Sequence changes in a nanobody designed against ZRANB1

The target is the OTU domain of the human ubiquitin thioesterase ZRANB1: LYALWNRTAGDCLLDSVLQATWGIYDKDSVLRKALHDSLHDCSHWFYTRWKDWESWYSQSFGLHFSLREEQWQEDWAFILSLASQPGASLEQTHIFVLAHILRRPIIVYGVKYYKSFRGETLGYTRFQGVYLPLLWEQSFCWKSPIALGYTRGHFSALVAM

The starting nanobody, numbered sequentially along its chain, is: EVQLVESGGGLVQPGGSLRLSCAASGFTIENHFLSWVRQAPGKGLEWIGRISNTGSTVYNPSLKSLVTISRDNSKNTLYLQMNSLRAEDTATYYCARGFGPSLRSMDIWGQGTTVTVSS

This is the structural model for those sequences.
Amino acid sequence: LYALWNRTAGDCLLDSVLQATWGIYDKDSVLRKALHDSLHDCSHWFYTRWKDWESWYSQSFGLHFSLREEQWQEDWAFILSLASQPGASLEQTHIFVLAHILRRPIIVYGVKYYKSFRGETLGYTRFQGVYLPLLWEQSFCWKSPIALGYTRGHFSALVAM
Amino acid sequence: EVQLVESGGGLVQPGGSLRLSCAASGFTIENHFLSWVRQAPGKGLEWIGRISNTGSTVYNPSLKSLVTISRDNSKNTLYLQMNSLRAEDTATYYCARGFGPSLRSMDIWGQGTTVTVSS
């Protein structure tokens, strides 16, 4: 697989999805608008799933905390705002929503590890995984996944050459 | 280059207080979520709290009365004030930047500063 070049700003996730599907760039931000509109239109479903996932992740990572509902909603509003800002960096929640929009699995390869000065692994930004369009019946979904790479903080489409 | 560097750790007696610093470079702290996280020897990571891009703070409920997170935008520095320290607060303390509120979004970590609470 080969990584395709795209813009280096925060639109690299969206560019890589379009390149992997249609081999184009989204110069008019059509996919970013679709992302924003889908988050707005189905906000309750995405919020509930995001909140459950964050709770699970914090426990599985060994971090324990409890936020008030107002604080959860404030954090969610920030995530929504990223979708409406051209050039803003996007995160795992947005990848899940993109899989929903496209009715197609998205596979992300690669992680970014963080180590202490003494070389101890502290953690990592983990986009690696499979993002399924779980809000749709399987019969309405494409089975062939979109493959993306994530290296050095940058998303790229992965294609056969 | 984006960096976070913690300082201010050391040996302190039980009941004492300590202020840790996290100096940021390569980005402006007032536009980001910033967290303090600690790891006691042999234990997993424990989230202490965070300050949001709007300046609001949220704390781990078990530590809420003992810690205060603040920032100084003119020095581009995050702080952790700890009071009434106990032996169980012995840990390496890290600051971390998030590109959002999620713990999964913490993309930049400091190298850590060690606090030892011992009589």

All structures and outcomes come from computational prediction, not from an assay.

The first variant, N31R/L34F/T54G/D107K, is predicted to bind far more weakly than its parent, the starting design. Binder D107 in CDR3 originally rests against target Y114 and forms a backbone hydrogen bond to it, while the other three positions make little or no contact. The variant cannot be placed reliably on the target, so the cause is unresolved.

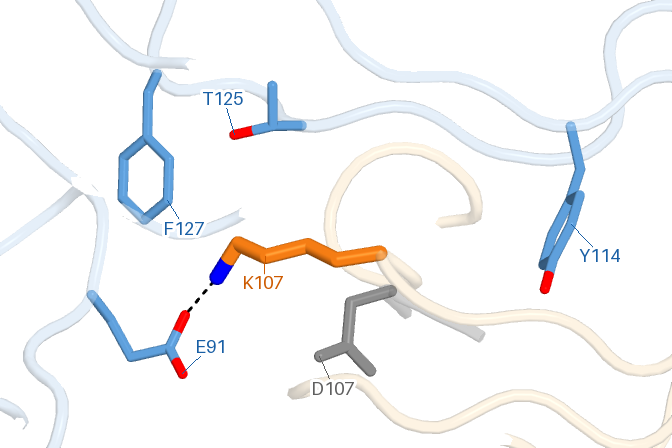
D107K is shown near target Y114 and F127, with the old side chain gray, the new one orange and target residues blue. In every panel, a dashed line is a polar contact in that particular model; the discussion ignores those that don't recur across predictions.

R50K/T57Q/P101W/I108W is also expected to hurt greatly. It replaces binder R50 in CDR2, which forms a salt bridge with target D75, and binder P101 in CDR3, which lies against target D75, F78 and I79. Disturbing this patch may be costly, but no dependable pose emerges and no single change can be blamed.

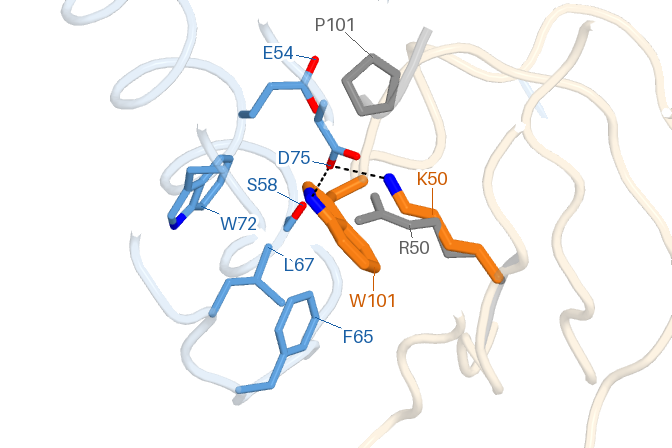
P101W and R50K are shown near target W72 and D75, with the parent overlaid on the new pose.

With S56R/M106L, predicted binding is weaker. In CDR2, a serine that grazes target E74 becomes an arginine that forms salt bridges with target E70 and E74 but approaches the target's positive R68. Binder position 106 in CDR3 stays peripheral. The pose shifts and binder Y94 leaves target L122, so repulsion or lost packing may outweigh the new bridges.

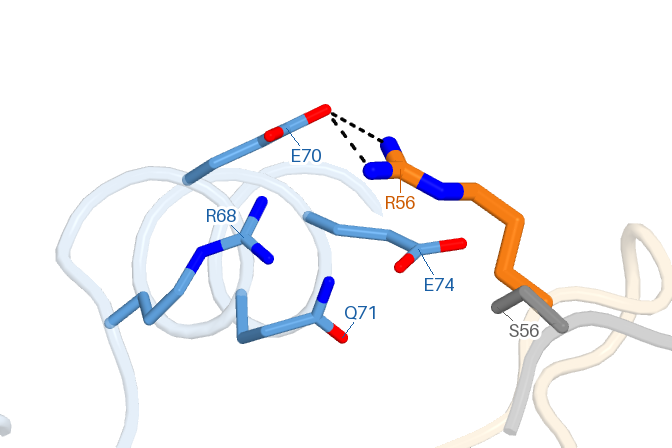
S56R is shown with target R68, E70 and E74.

The CDR3 pair R104Y/D107W is predicted to weaken binding. Binder Y104 keeps a hydrogen bond to target E54 but lacks the arginine's salt bridge there and its hydrogen bond to target Q92. Binder W107 adds packing against target T125, F127 and Y150, while binder P101 loses target F78 and I79. The extra aromatic contact apparently does not repay these losses.

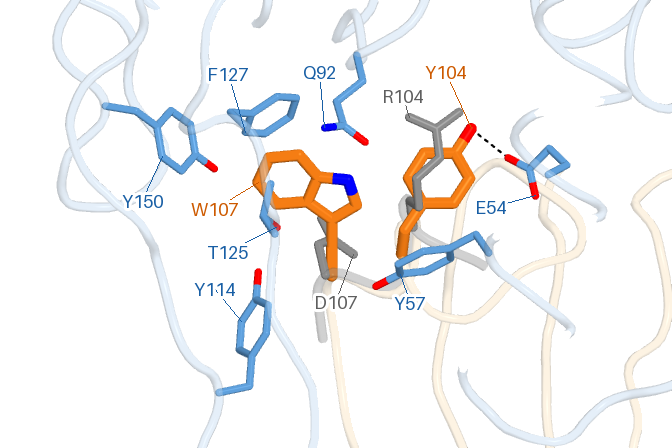
R104Y and D107W are shown with target E54, Q92, Y114 and Y150.

I29F/T54K/S56R/M106L is expected to help slightly and becomes the parent. Binder R56 pairs with target E74, this time without nearing target R68, and framework W109 gains contact with target F61. Binder F29 in CDR1, K54 in CDR2 and L106 make no lasting contact. Since S56R/M106L alone is unfavorable, I29F, T54K or both presumably act indirectly.

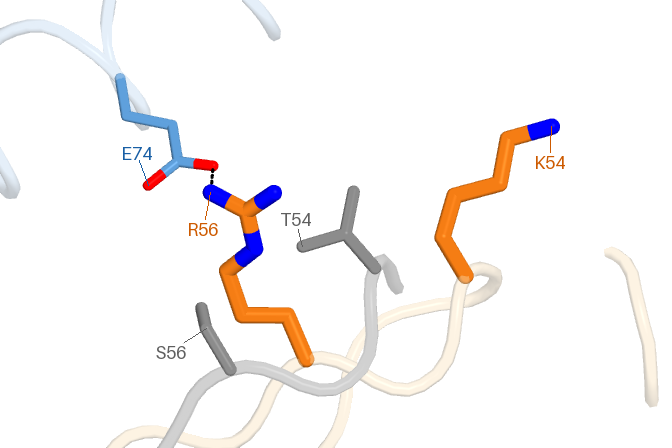
S56R and T54K are shown with target E74.

Predicted binding is weaker for P101L/R104E/S105G/L106P. Binder L101 keeps the proline's contacts, and binder E104 and G105 both engage target R126. However, the charge reversal at binder position 104 removes the salt bridge to target E54 and puts a carboxylate near target E54 and E91. That repulsion is a plausible cost, though the pose also shifts and no change is isolated.

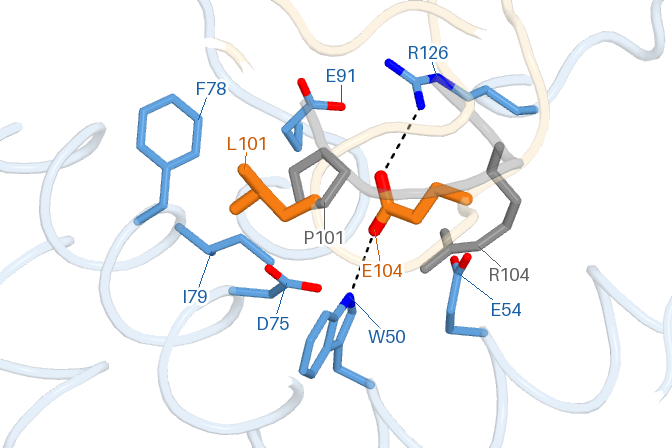
R104E and P101L are shown with target E54, F78, E91 and R126.

V58N, in CDR2, is expected to hurt. The valine touches target Q71, whereas the asparagine meets target L67 in a shifted pose. Binder L45 and L103 lose target F61, and binder R104 loses its hydrogen bond to target Q92, suggesting that the cost is spread across the interface.

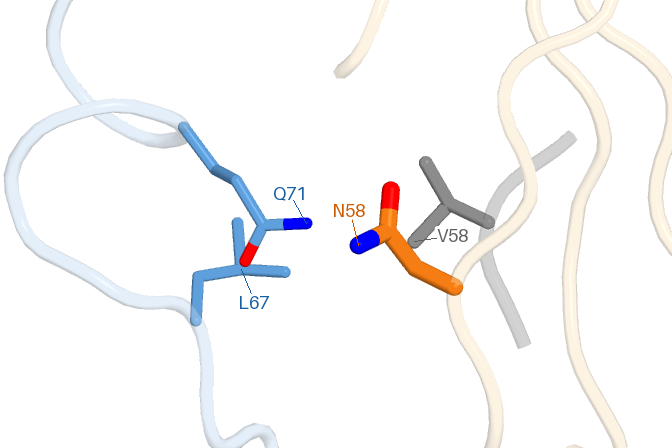
V58N is shown with target L67 and Q71.

N53S/P101R/S102Y/D107V is predicted to weaken binding sharply. In the parent, binder P101 sits against target D75, F78 and I79, binder S102 hydrogen-bonds to target E54, and the other two positions make only glancing contact. Two large neighboring side chains may be hard to fit into CDR3, but the modelled complex is too uncertain to tell.

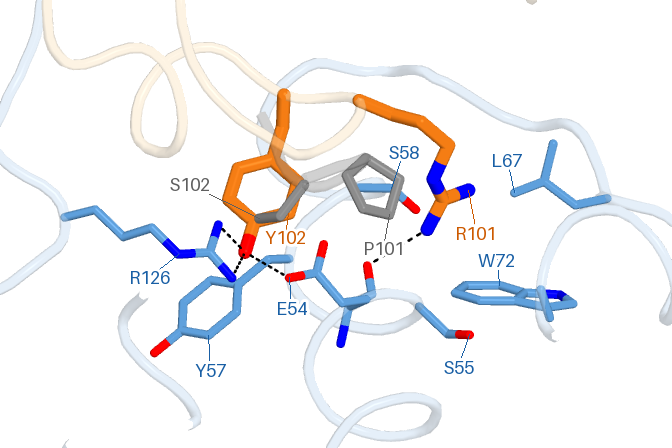
P101R and S102Y are shown near target E54, Y57 and W72, with the parent overlaid on the new pose.

For V58I, predicted binding is weaker. Like asparagine, isoleucine trades target Q71 for L67, and contact with target F61 is again lost, here by binder W109. Since a polar and a hydrophobic replacement both fare poorly, valine's compact shape may matter more than polarity.

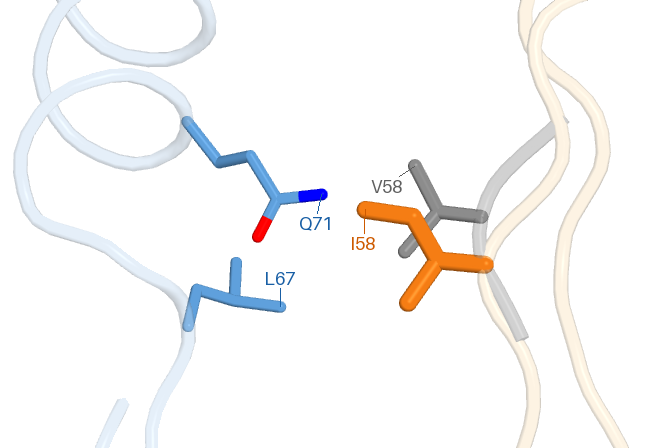
V58I is shown with target L67 and Q71.

R56S/P101Y is predicted to strengthen binding and is carried forward. Restoring binder S56 gives up the salt bridge to target E74. The pose shifts, and binder Y101 lies among target W50, E54, F65, L67 and W72, with a hydrogen bond to target D75. Binder F99 now covers the proline's former site on target D75, F78 and I79. Filling both largely hydrophobic patches is a likely source of the gain.

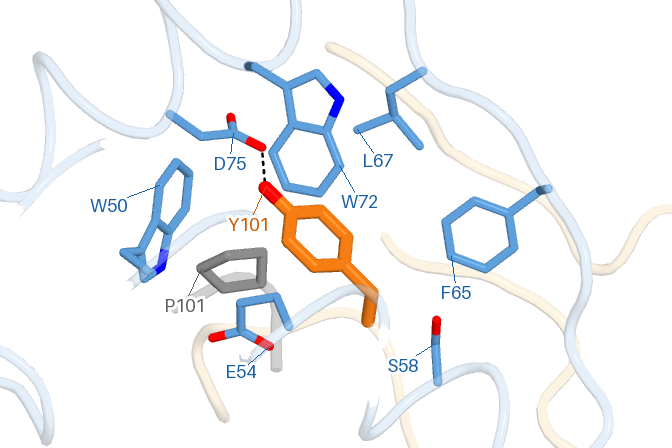
P101Y is shown with target W50, F65, W72 and D75, with the parent overlaid on the new pose.

Against this parent, L34F/S56R/V58I/Y101P is expected to hurt. Binder R56 regains its salt bridge to target E74, binder I58 moves from target F65 and L67 to Q71, and binder F34 stays off the interface. The restored proline returns to target D75, F78 and I79, abandoning the pocket around target W72. This fits a benefit from filling that pocket, although V58I may share the blame.

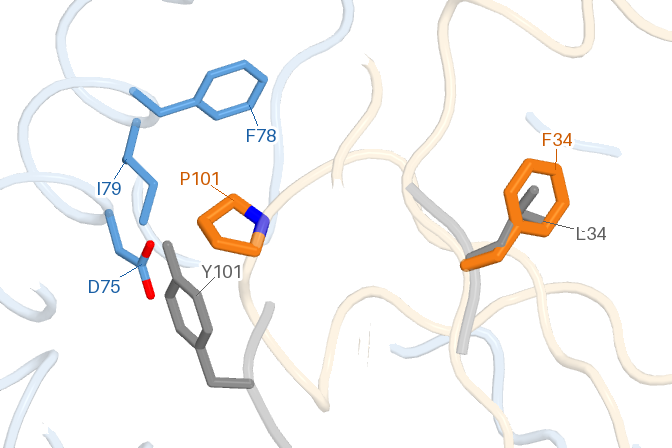
Y101P and L34F are shown with target D75, F78 and I79, with the parent overlaid on the new pose.

S56R alone leaves predicted binding essentially unchanged, and the parent is kept. The arginine forms salt bridges with target E70 and E74, perhaps offset by nearby target R68 and the cost of stripping water from charged groups. This neutral result points to P101Y as the useful half of R56S/P101Y.

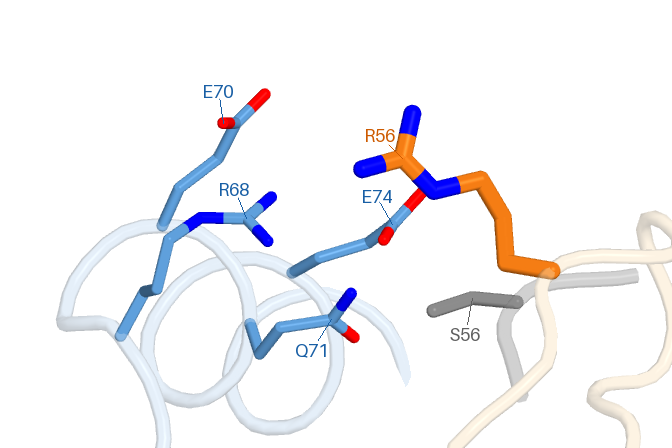
S56R is shown with target R68, E70, Q71 and E74.

R50N/S52N/F99D/Y101R is expected to make little difference and is not adopted. The nanobody takes a different pose. Binder N50 loses the salt bridge to target D75, while binder N52 hydrogen-bonds to target E74 and D75. Binder D99 and R101 leave the hydrophobic patches, the former pairing with target R126 and the latter lying against target Y57 and R126. The new polar contacts seem to balance those lost.

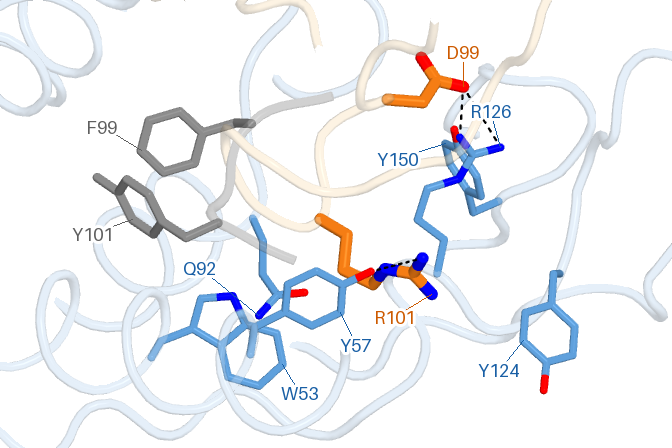
Y101R and F99D are shown with target W53, Y57 and R126, with the parent overlaid on the new pose.

With S56R/Y101L, predicted binding is about the same, so the parent stays. Binder R56 again pairs with target E74. Binder L101 lacks the tyrosine's hydrogen bond to target D75, but still touches target F65 and W72 and adds a backbone hydrogen bond to target E54, suggesting that an aromatic ring is not essential.

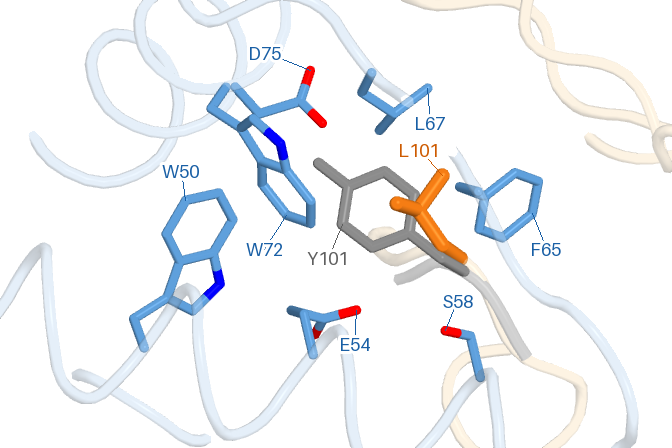
Y101L is shown with target E54, F65, W72 and D75.

Y101L alone is predicted to strengthen binding slightly and is retained. The leucine touches fewer residues than tyrosine but stays against target F65 and W72, and its backbone hydrogen-bonds to target E54 and S58. In the framework, Q39 replaces Y94 as the partner of target E120. The smaller side chain may let the loop settle closer to the target helix.

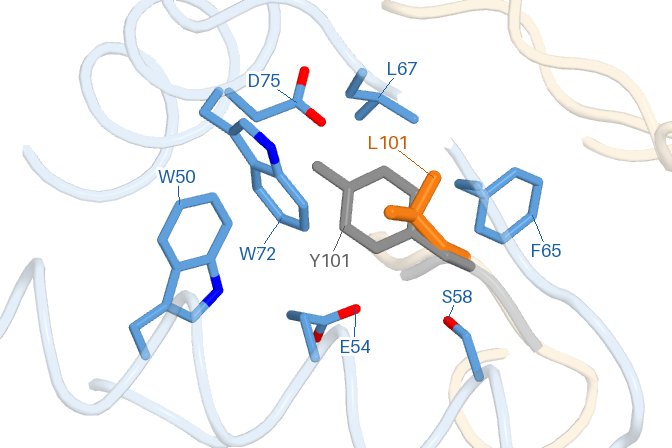
Y101L is shown with target E54, S58, F65 and W72.

The best design overall carries I29F/T54K/P101L/M106L. Its predicted binding is far stronger than that of the starting design, with moderate confidence in the modelled interface. Its sequence is: EVQLVESGGGLVQPGGSLRLSCAASGFTFENHFLSWVRQAPGKGLEWIGRISNKGSTVYNPSLKSLVTISRDNSKNTLYLQMNSLRAEDTATYYCARGFGLSLRSLDIWGQGTTVTVSS

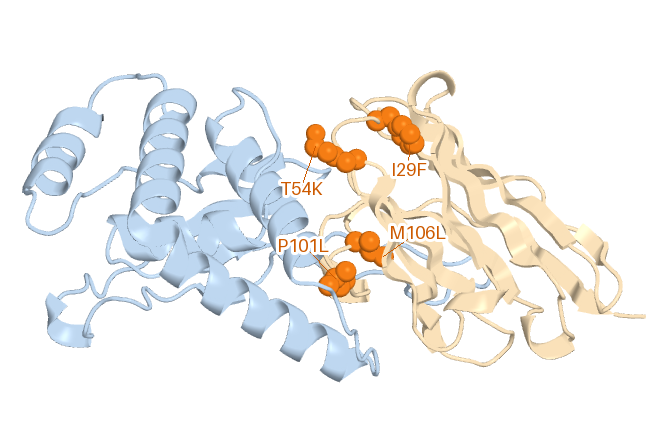
The whole final complex is shown with the target pale blue, the binder pale orange and side chains that differ from the start as orange spheres.

The predictions favor a binder whose CDR3 fills two neighboring hydrophobic patches: leucine or tyrosine at position 101 against target F65 and W72, and phenylalanine at 99 against target W50, F78 and I79. Binder F33, W47, V58, L103 and W109 extend the nonpolar contact to target residues including F61, L63, L67 and Y114. In this pose, polar support comes from binder R50 paired with target D75, binder R104 bonded to target Y57 and the backbone of target R126 and Q128, and binder D107 bonded to target Y150.

The predictions disfavor asparagine or isoleucine at binder position 58 and a return to proline at 101. Every variant replacing binder R104 or D107 is also expected to hurt, though neither is changed alone. Serine suffices at binder position 56, where arginine adds salt bridges but on its own brings no predicted gain.